Side-chain changes in a minibinder against YtxJ

The target was the bacillithiol system redox-active protein YtxJ from Bacillales: MAELKQITSEAEWEALLQGSKEKPAFLFKHSTTCPVSANAYKEYQEFATDLDKYYLIVSESRPVSNQVAEDLGIKHESPQIFLLNDGKAAWNTSHWNITEKNMKEALEENIK

The starting binder had 81 residues: SRREMLIAKAQEMVLEMADHINFLINASEELERVLKRLKRGENIEENEKLKKMLIRQMILVTIAFFKFYRAYLRVLKMVNQ

The target site combined helical residues, including Pro35, Val36, Ser59 and Arg62, with loop residues, including Thr33, Cys34, His76, Glu77, His95 and Trp96. Two binder helices faced it. Each mutant was compared with the parent sequence, meaning the best binder so far, and its changes were carried forward only if it improved on that parent. All structures and binding outcomes here were computed, and none was measured.

The first mutant had glutamine in place of Leu15 and serine in place of Asn22. Predicted binding was far weaker, with no reliable pose. Leu15 had rested against target Arg62, and Asn22 had hydrogen-bonded to target Glu77. Glutamine is more polar than leucine and serine shorter than asparagine, so either contact may have suffered.

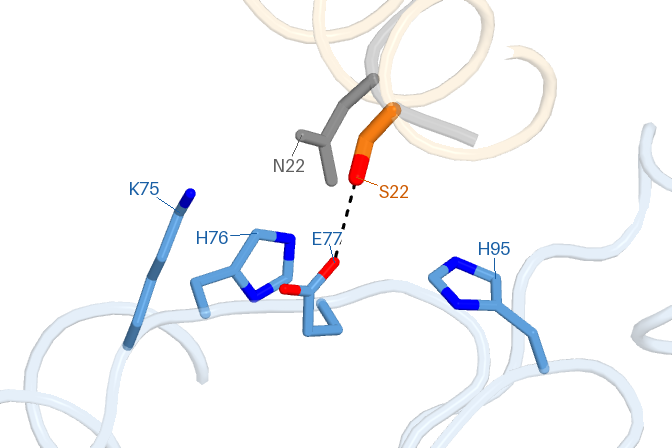
Serine (orange) in place of Asn22 (gray), with target His76, Glu77 and His95 in blue. Here and below, any dashes link polar atoms that lie close in one sampled model; some don't hold up in repeat predictions, and the text doesn't count them.

With valine in place of Leu15, tyrosine in place of Glu16 and leucine in place of Ala64, the modelled interaction got much weaker. The original residues had met target Arg62, Ser59 and Pro35, respectively. Two larger side chains might have crowded the interface, but the binder's placement was too uncertain to tell.

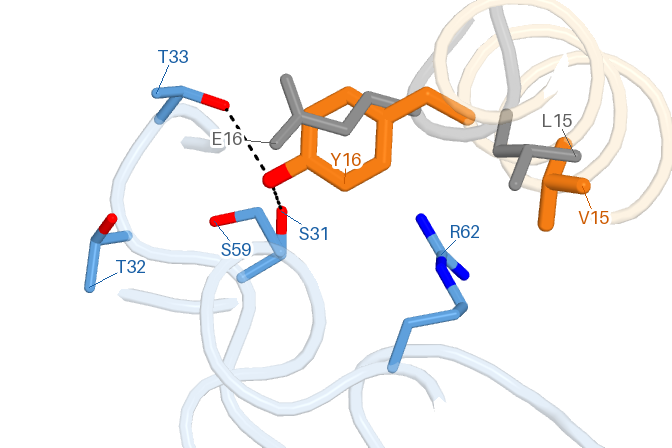
Tyrosine in place of Glu16 and valine in place of Leu15, with target Thr33, Ser59 and Arg62.

Tryptophan in place of His20, glutamine in place of Asn22 and isoleucine in place of Gln57 greatly weakened predicted binding. The parent's residues had contacted target Cys34, Glu77 and Val36, respectively. No dependable complex emerged, so a poor fit for the bulky indole remained only one possibility.

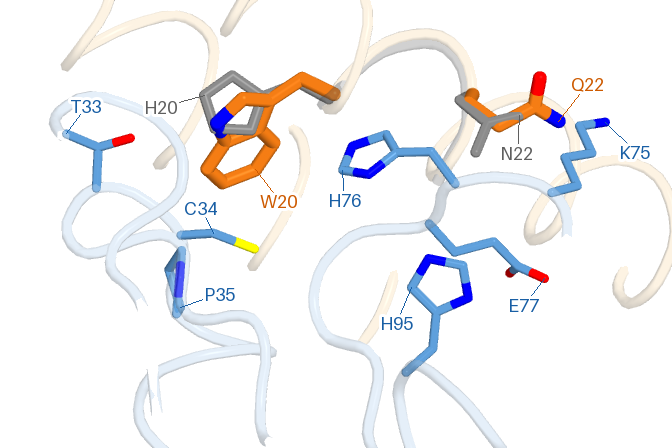
Tryptophan in place of His20 and glutamine in place of Asn22, with target Cys34 and Glu77.

The next mutant carried tyrosine in place of both Glu12 and Asp19, and tryptophan in place of Phe23. Predicted binding fell sharply, leaving the pose unresolved. Both acids had formed salt bridges with target Arg62, which neutral tyrosine cannot do. Phe23 had nestled among target Val36, His95 and Trp96, where a larger ring may have fitted poorly.

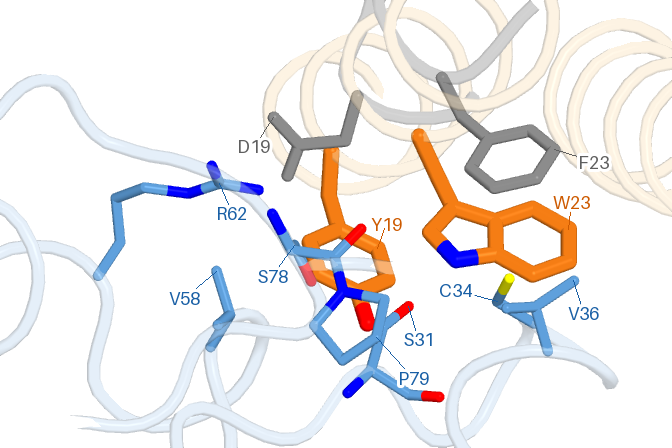
Tryptophan in place of Phe23 and tyrosine in place of Asp19, overlaid on the parent's pose with target Val36, Arg62 and Ser78.

Serine in place of Asn22, paired with isoleucine in place of Val61, made the modelled interaction far weaker. Serine only grazed target Glu77, losing the hydrogen bond. Yet isoleucine reached target Cys34 and Pro35 as well as Val36, and binder His20 gained a hydrogen bond to target Thr33. Added contacts did not guarantee a better design.

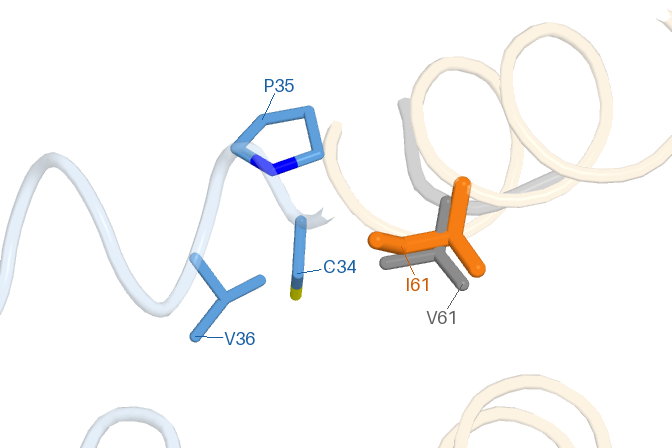
Isoleucine in place of Val61, with target Cys34, Pro35 and Val36.

Leucine in place of Glu12 and phenylalanine in place of Leu54 gave much weaker predicted binding and no trustworthy pose. Leucine could not keep the salt bridge to target Arg62, and phenylalanine may have disturbed the packing of position 54 against target Trp96.

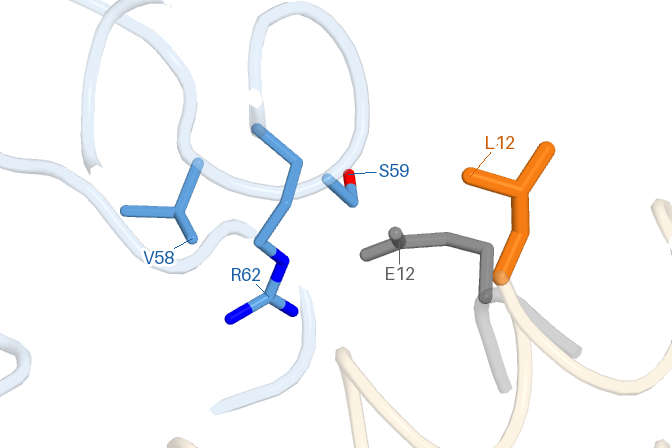
Leucine in place of Glu12, overlaid on the parent's pose with target Ser59 and Arg62.

With arginine in place of both Leu15 and Phe23, the modelled interaction weakened greatly. The binder could not be placed reliably, but chemistry suggested two problems: a positive charge beside target Arg62, and another where the phenyl ring had lain against target Val36, His95 and Trp96.

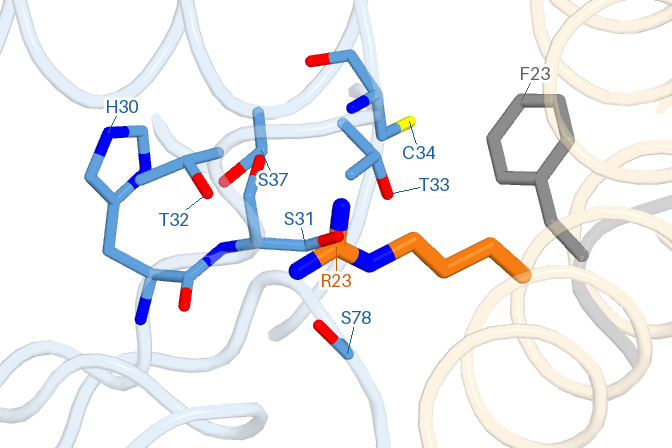
Arginine in place of Phe23, overlaid on the parent's pose with target Ser31, Cys34 and Ser78.

Another mutant had valine in place of Glu16 and lysine in place of Asn26. Predicted binding was stronger, and this became the parent sequence. Valine gave up a hydrogen bond to target Ser59 and made only glancing contacts. Position 26 exchanged packing against target His95 for a salt bridge with target Glu77. That pairing may have helped, although neither change was tested alone.

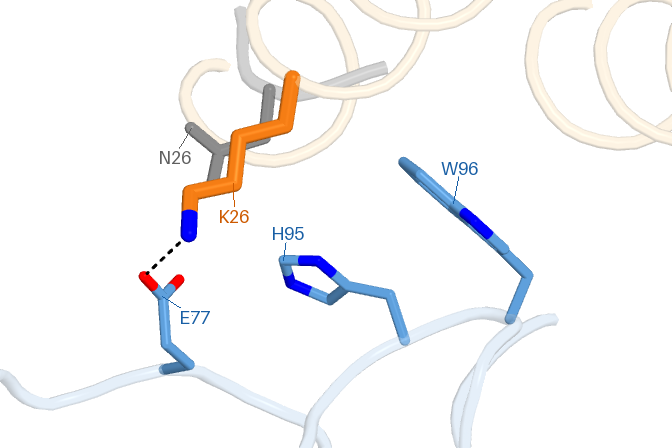
Lysine in place of Asn26, with target Glu77, His95 and Trp96.

Glutamine in place of Glu12, serine in place of Asn22 and aspartate in place of Leu54 left predicted binding far weaker. No clear pose resulted. Plausible costs were the loss of an acid beside target Arg62, a shorter reach toward target Glu77, and a charge where leucine had covered target Trp96.

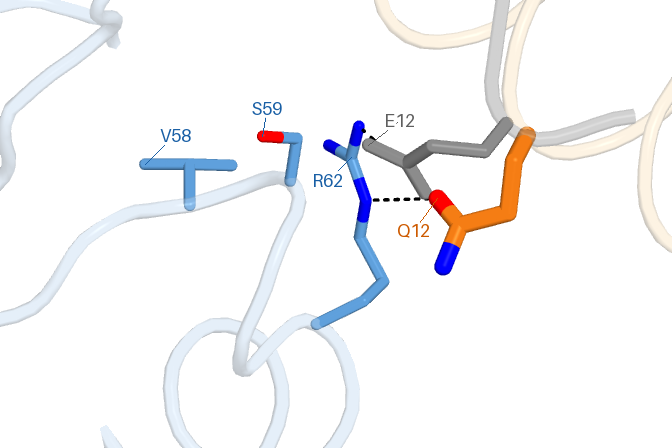
Glutamine in place of Glu12, with target Val58, Ser59 and Arg62.

With phenylalanine in place of Leu60 and isoleucine in place of Val61, the modelled interaction got weaker. The positions kept their respective partners, target Pro35 and Val36, and binder Lys26 added packing against target His95. These contacts did not explain the decline.

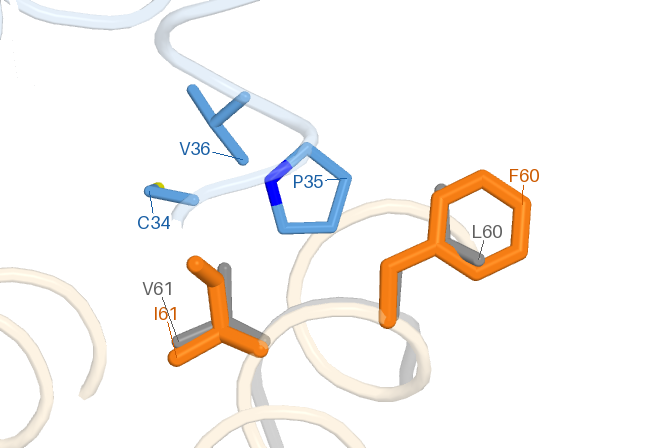
Isoleucine in place of Val61 and phenylalanine in place of Leu60, with target Pro35 and Val36.

Asparagine in place of Phe23, isoleucine in place of Leu54 and alanine in place of Leu60 weakened predicted binding severely, and the pose became uncertain. Together, the old side chains had covered target Pro35, Val36, His95 and Trp96. Their replacements probably offered this patch too little nonpolar surface.

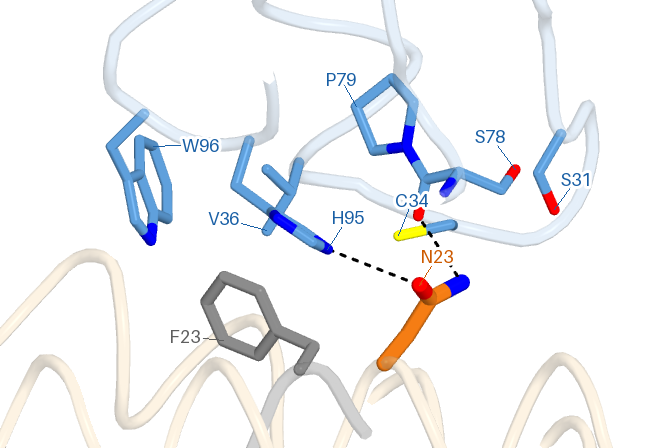
Asparagine in place of Phe23, with target Val36, His95 and Trp96.

The next mutant carried asparagine in place of Lys26 and lysine in place of both Leu35 and Leu50. The modelled interaction got stronger, and all three changes were kept. Asn26 returned to target His95, giving up the salt bridge with target Glu77, which was evidently dispensable. Neither leucine had steadily touched the target; binder Lys35 did not either, and Lys50 only brushed target Trp96. Lysine may have suited the binder's surface better, but the contacts left the gain unexplained.

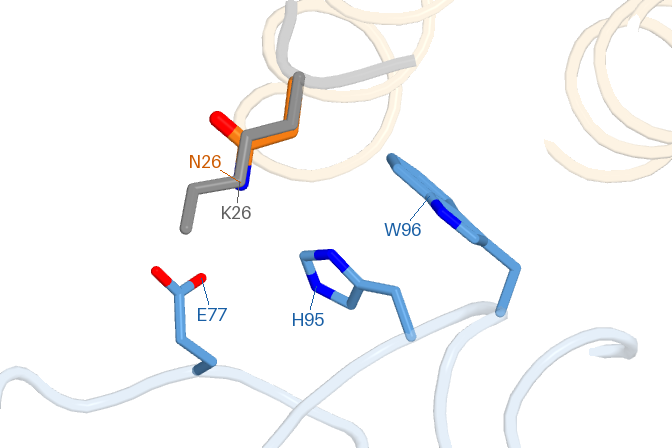
Asparagine in place of Lys26, with target Glu77, His95 and Trp96.

Tyrosine in place of Asp19 and valine in place of Glu30 made predicted binding much weaker, without a credible pose. Asp19 had bridged target Arg62 and His76, a role probably ill suited to a large neutral ring. Valine may also have fallen short of target Trp96, which Glu30 had reached.

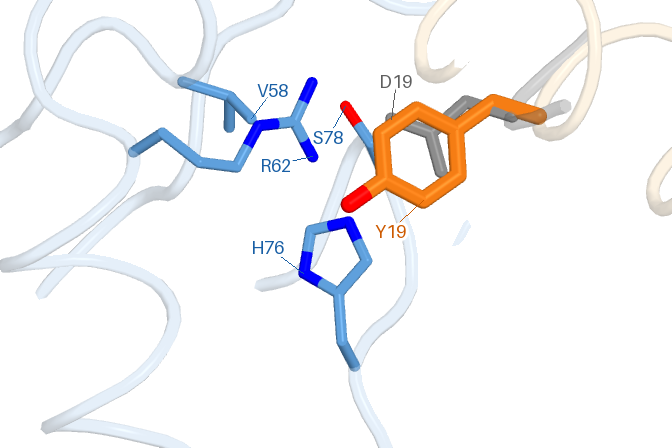
Tyrosine in place of Asp19, overlaid on the parent's pose with target Arg62 and His76.

With histidine in place of Asp19, arginine in place of Asn26 and asparagine in place of Leu60, the modelled interaction was far weaker and its geometry unclear. The changes removed an acid from beside target Arg62, added bulk near target His95 and put an amide where leucine had met target Pro35. Any could have contributed.

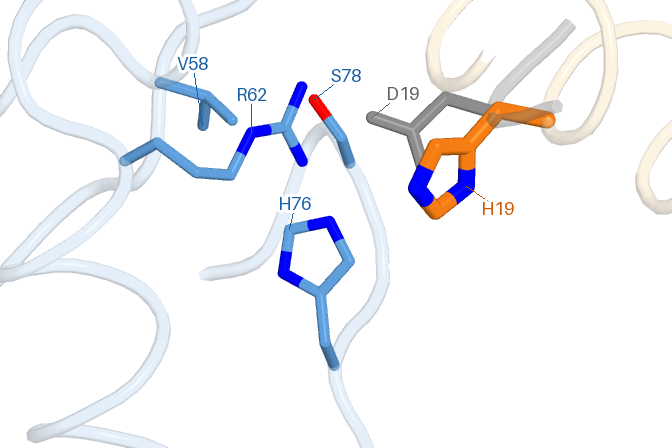
Histidine in place of Asp19, overlaid on the parent's pose with target Arg62 and His76.

Aspartate in place of Ala27 and leucine in place of Val61 brought a steep drop in predicted binding, with no settled pose. Ala27 had sat against target Trp96, perhaps leaving little room for a carboxylate. Val61 had only skimmed target Cys34, Pro35 and Val36, so leucine's effect was hard to judge.

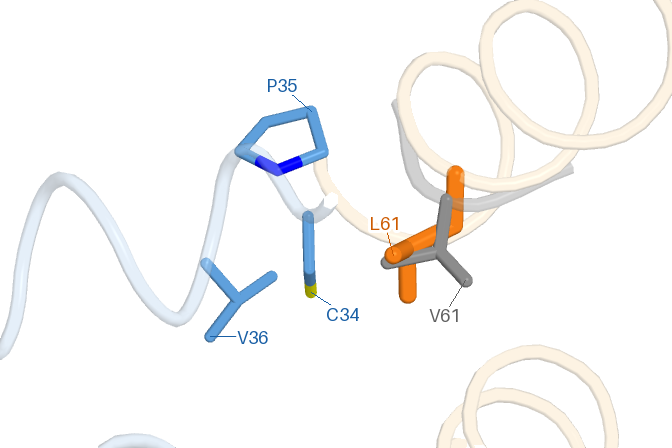
Leucine in place of Val61, with target Cys34, Pro35 and Val36.

Glutamate in place of Val16, aspartate in place of Asn26 and leucine in place of Phe68 strengthened predicted binding, giving a new parent sequence. Where valine had made little contact, Glu16 hydrogen-bonded to target Thr33 and lay against target Ser59. Asp26 added a hydrogen bond to target His95, and binder His20 gained one to target Thr33. These bonds may have outweighed several costs: Asp26 lay near the like charge of target Glu77, binder Asn22 lost its hydrogen bond to that residue, binder Asp19 stopped packing against target Ser78, and Leu68 kept little of the phenylalanine's contact with target Thr33.

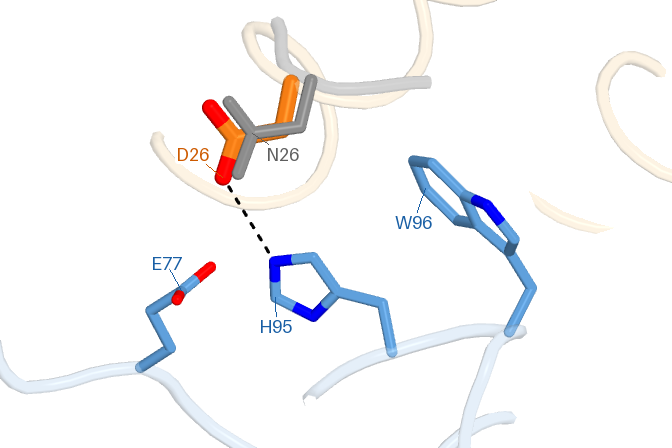
Aspartate in place of Asn26, with target Glu77, His95 and Trp96.

Another mutant had glutamine in place of Glu12, valine in place of Asp26 and lysine in place of Leu54. The modelled interaction got much weaker, and no convincing pose appeared. Glutamine could not form the salt bridge to target Arg62, nor valine the hydrogen bond to target His95, while lysine probably suited target Trp96 less well than Leu54 had.

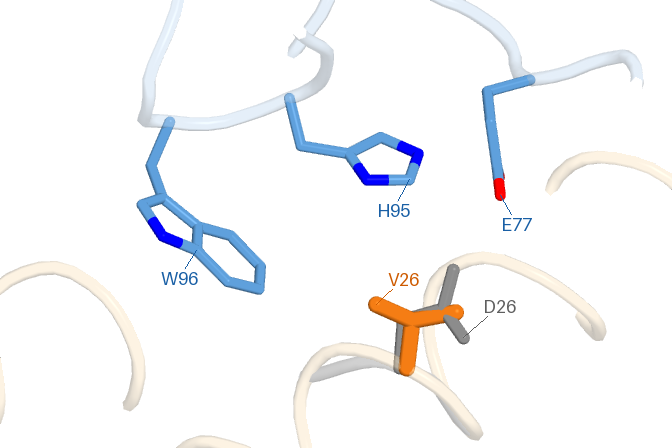
Valine in place of Asp26, with target Glu77, His95 and Trp96.

With tyrosine in place of both Asp19 and Val61, and methionine in place of Glu30, predicted binding was far weaker and the placement unreliable. Target Arg62 again lost an acidic partner, and a neighbor of target Trp96 was altered. Tyr61 may also have crowded target Pro35 and Val36, which valine had touched lightly.

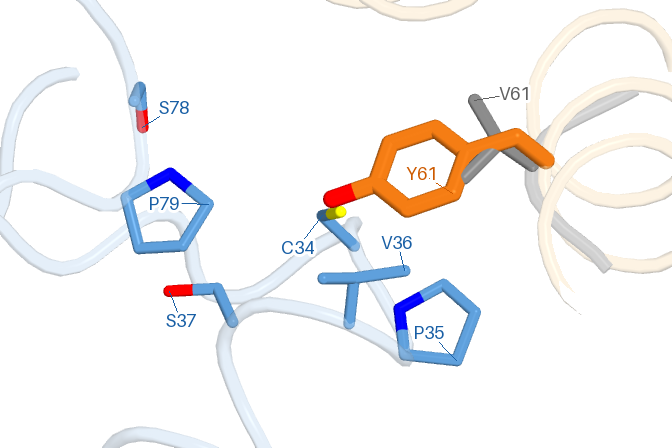
Tyrosine in place of Val61, overlaid on the parent's pose with target Cys34, Pro35 and Val36.

The best design overall differed from the start by Asp26, Lys35, Lys50 and Leu68, with far stronger predicted binding and a confidently modelled interface: SRREMLIAKAQEMVLEMADHINFLIDASEELERVKKRLKRGENIEENEKKKKMLIRQMILVTIAFFKLYRAYLRVLKMVNQ

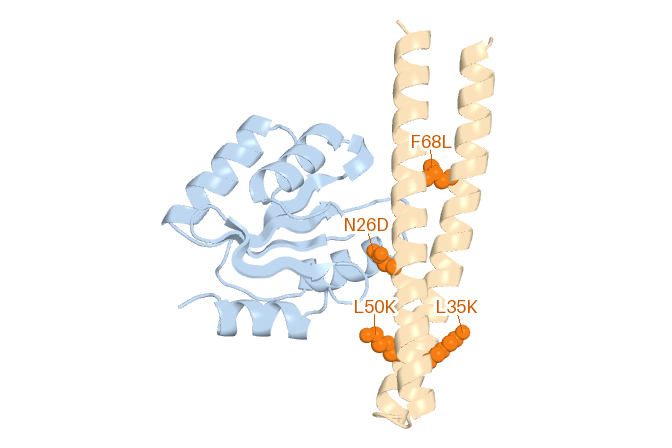
The final complex, with the target pale blue, the binder pale orange and side chains that differ from the start as orange spheres.

The predictions favored a binder with acids at positions 12 and 19 to pair with target Arg62, and Leu15 packed alongside. They also favored nonpolar cover for target Pro35, Val36, His95 and Trp96, supplied by binder Phe23, a small Ala27, Met53, Leu54 and Leu60, with Glu30 and Gln57 adding packing. In the best model, binder Glu16 and His20 hydrogen-bonded to target Thr33 and binder Asp26 to target His95, although asparagine and lysine at 26 also appeared in improved mutants.

The predictions disfavored mutants that removed either acid facing target Arg62, replaced binder Asn22 or Phe23, put charge at binder positions 27 or 54, or enlarged binder Val61. Because every mutant combined changes, these preferences for individual positions remained inferences.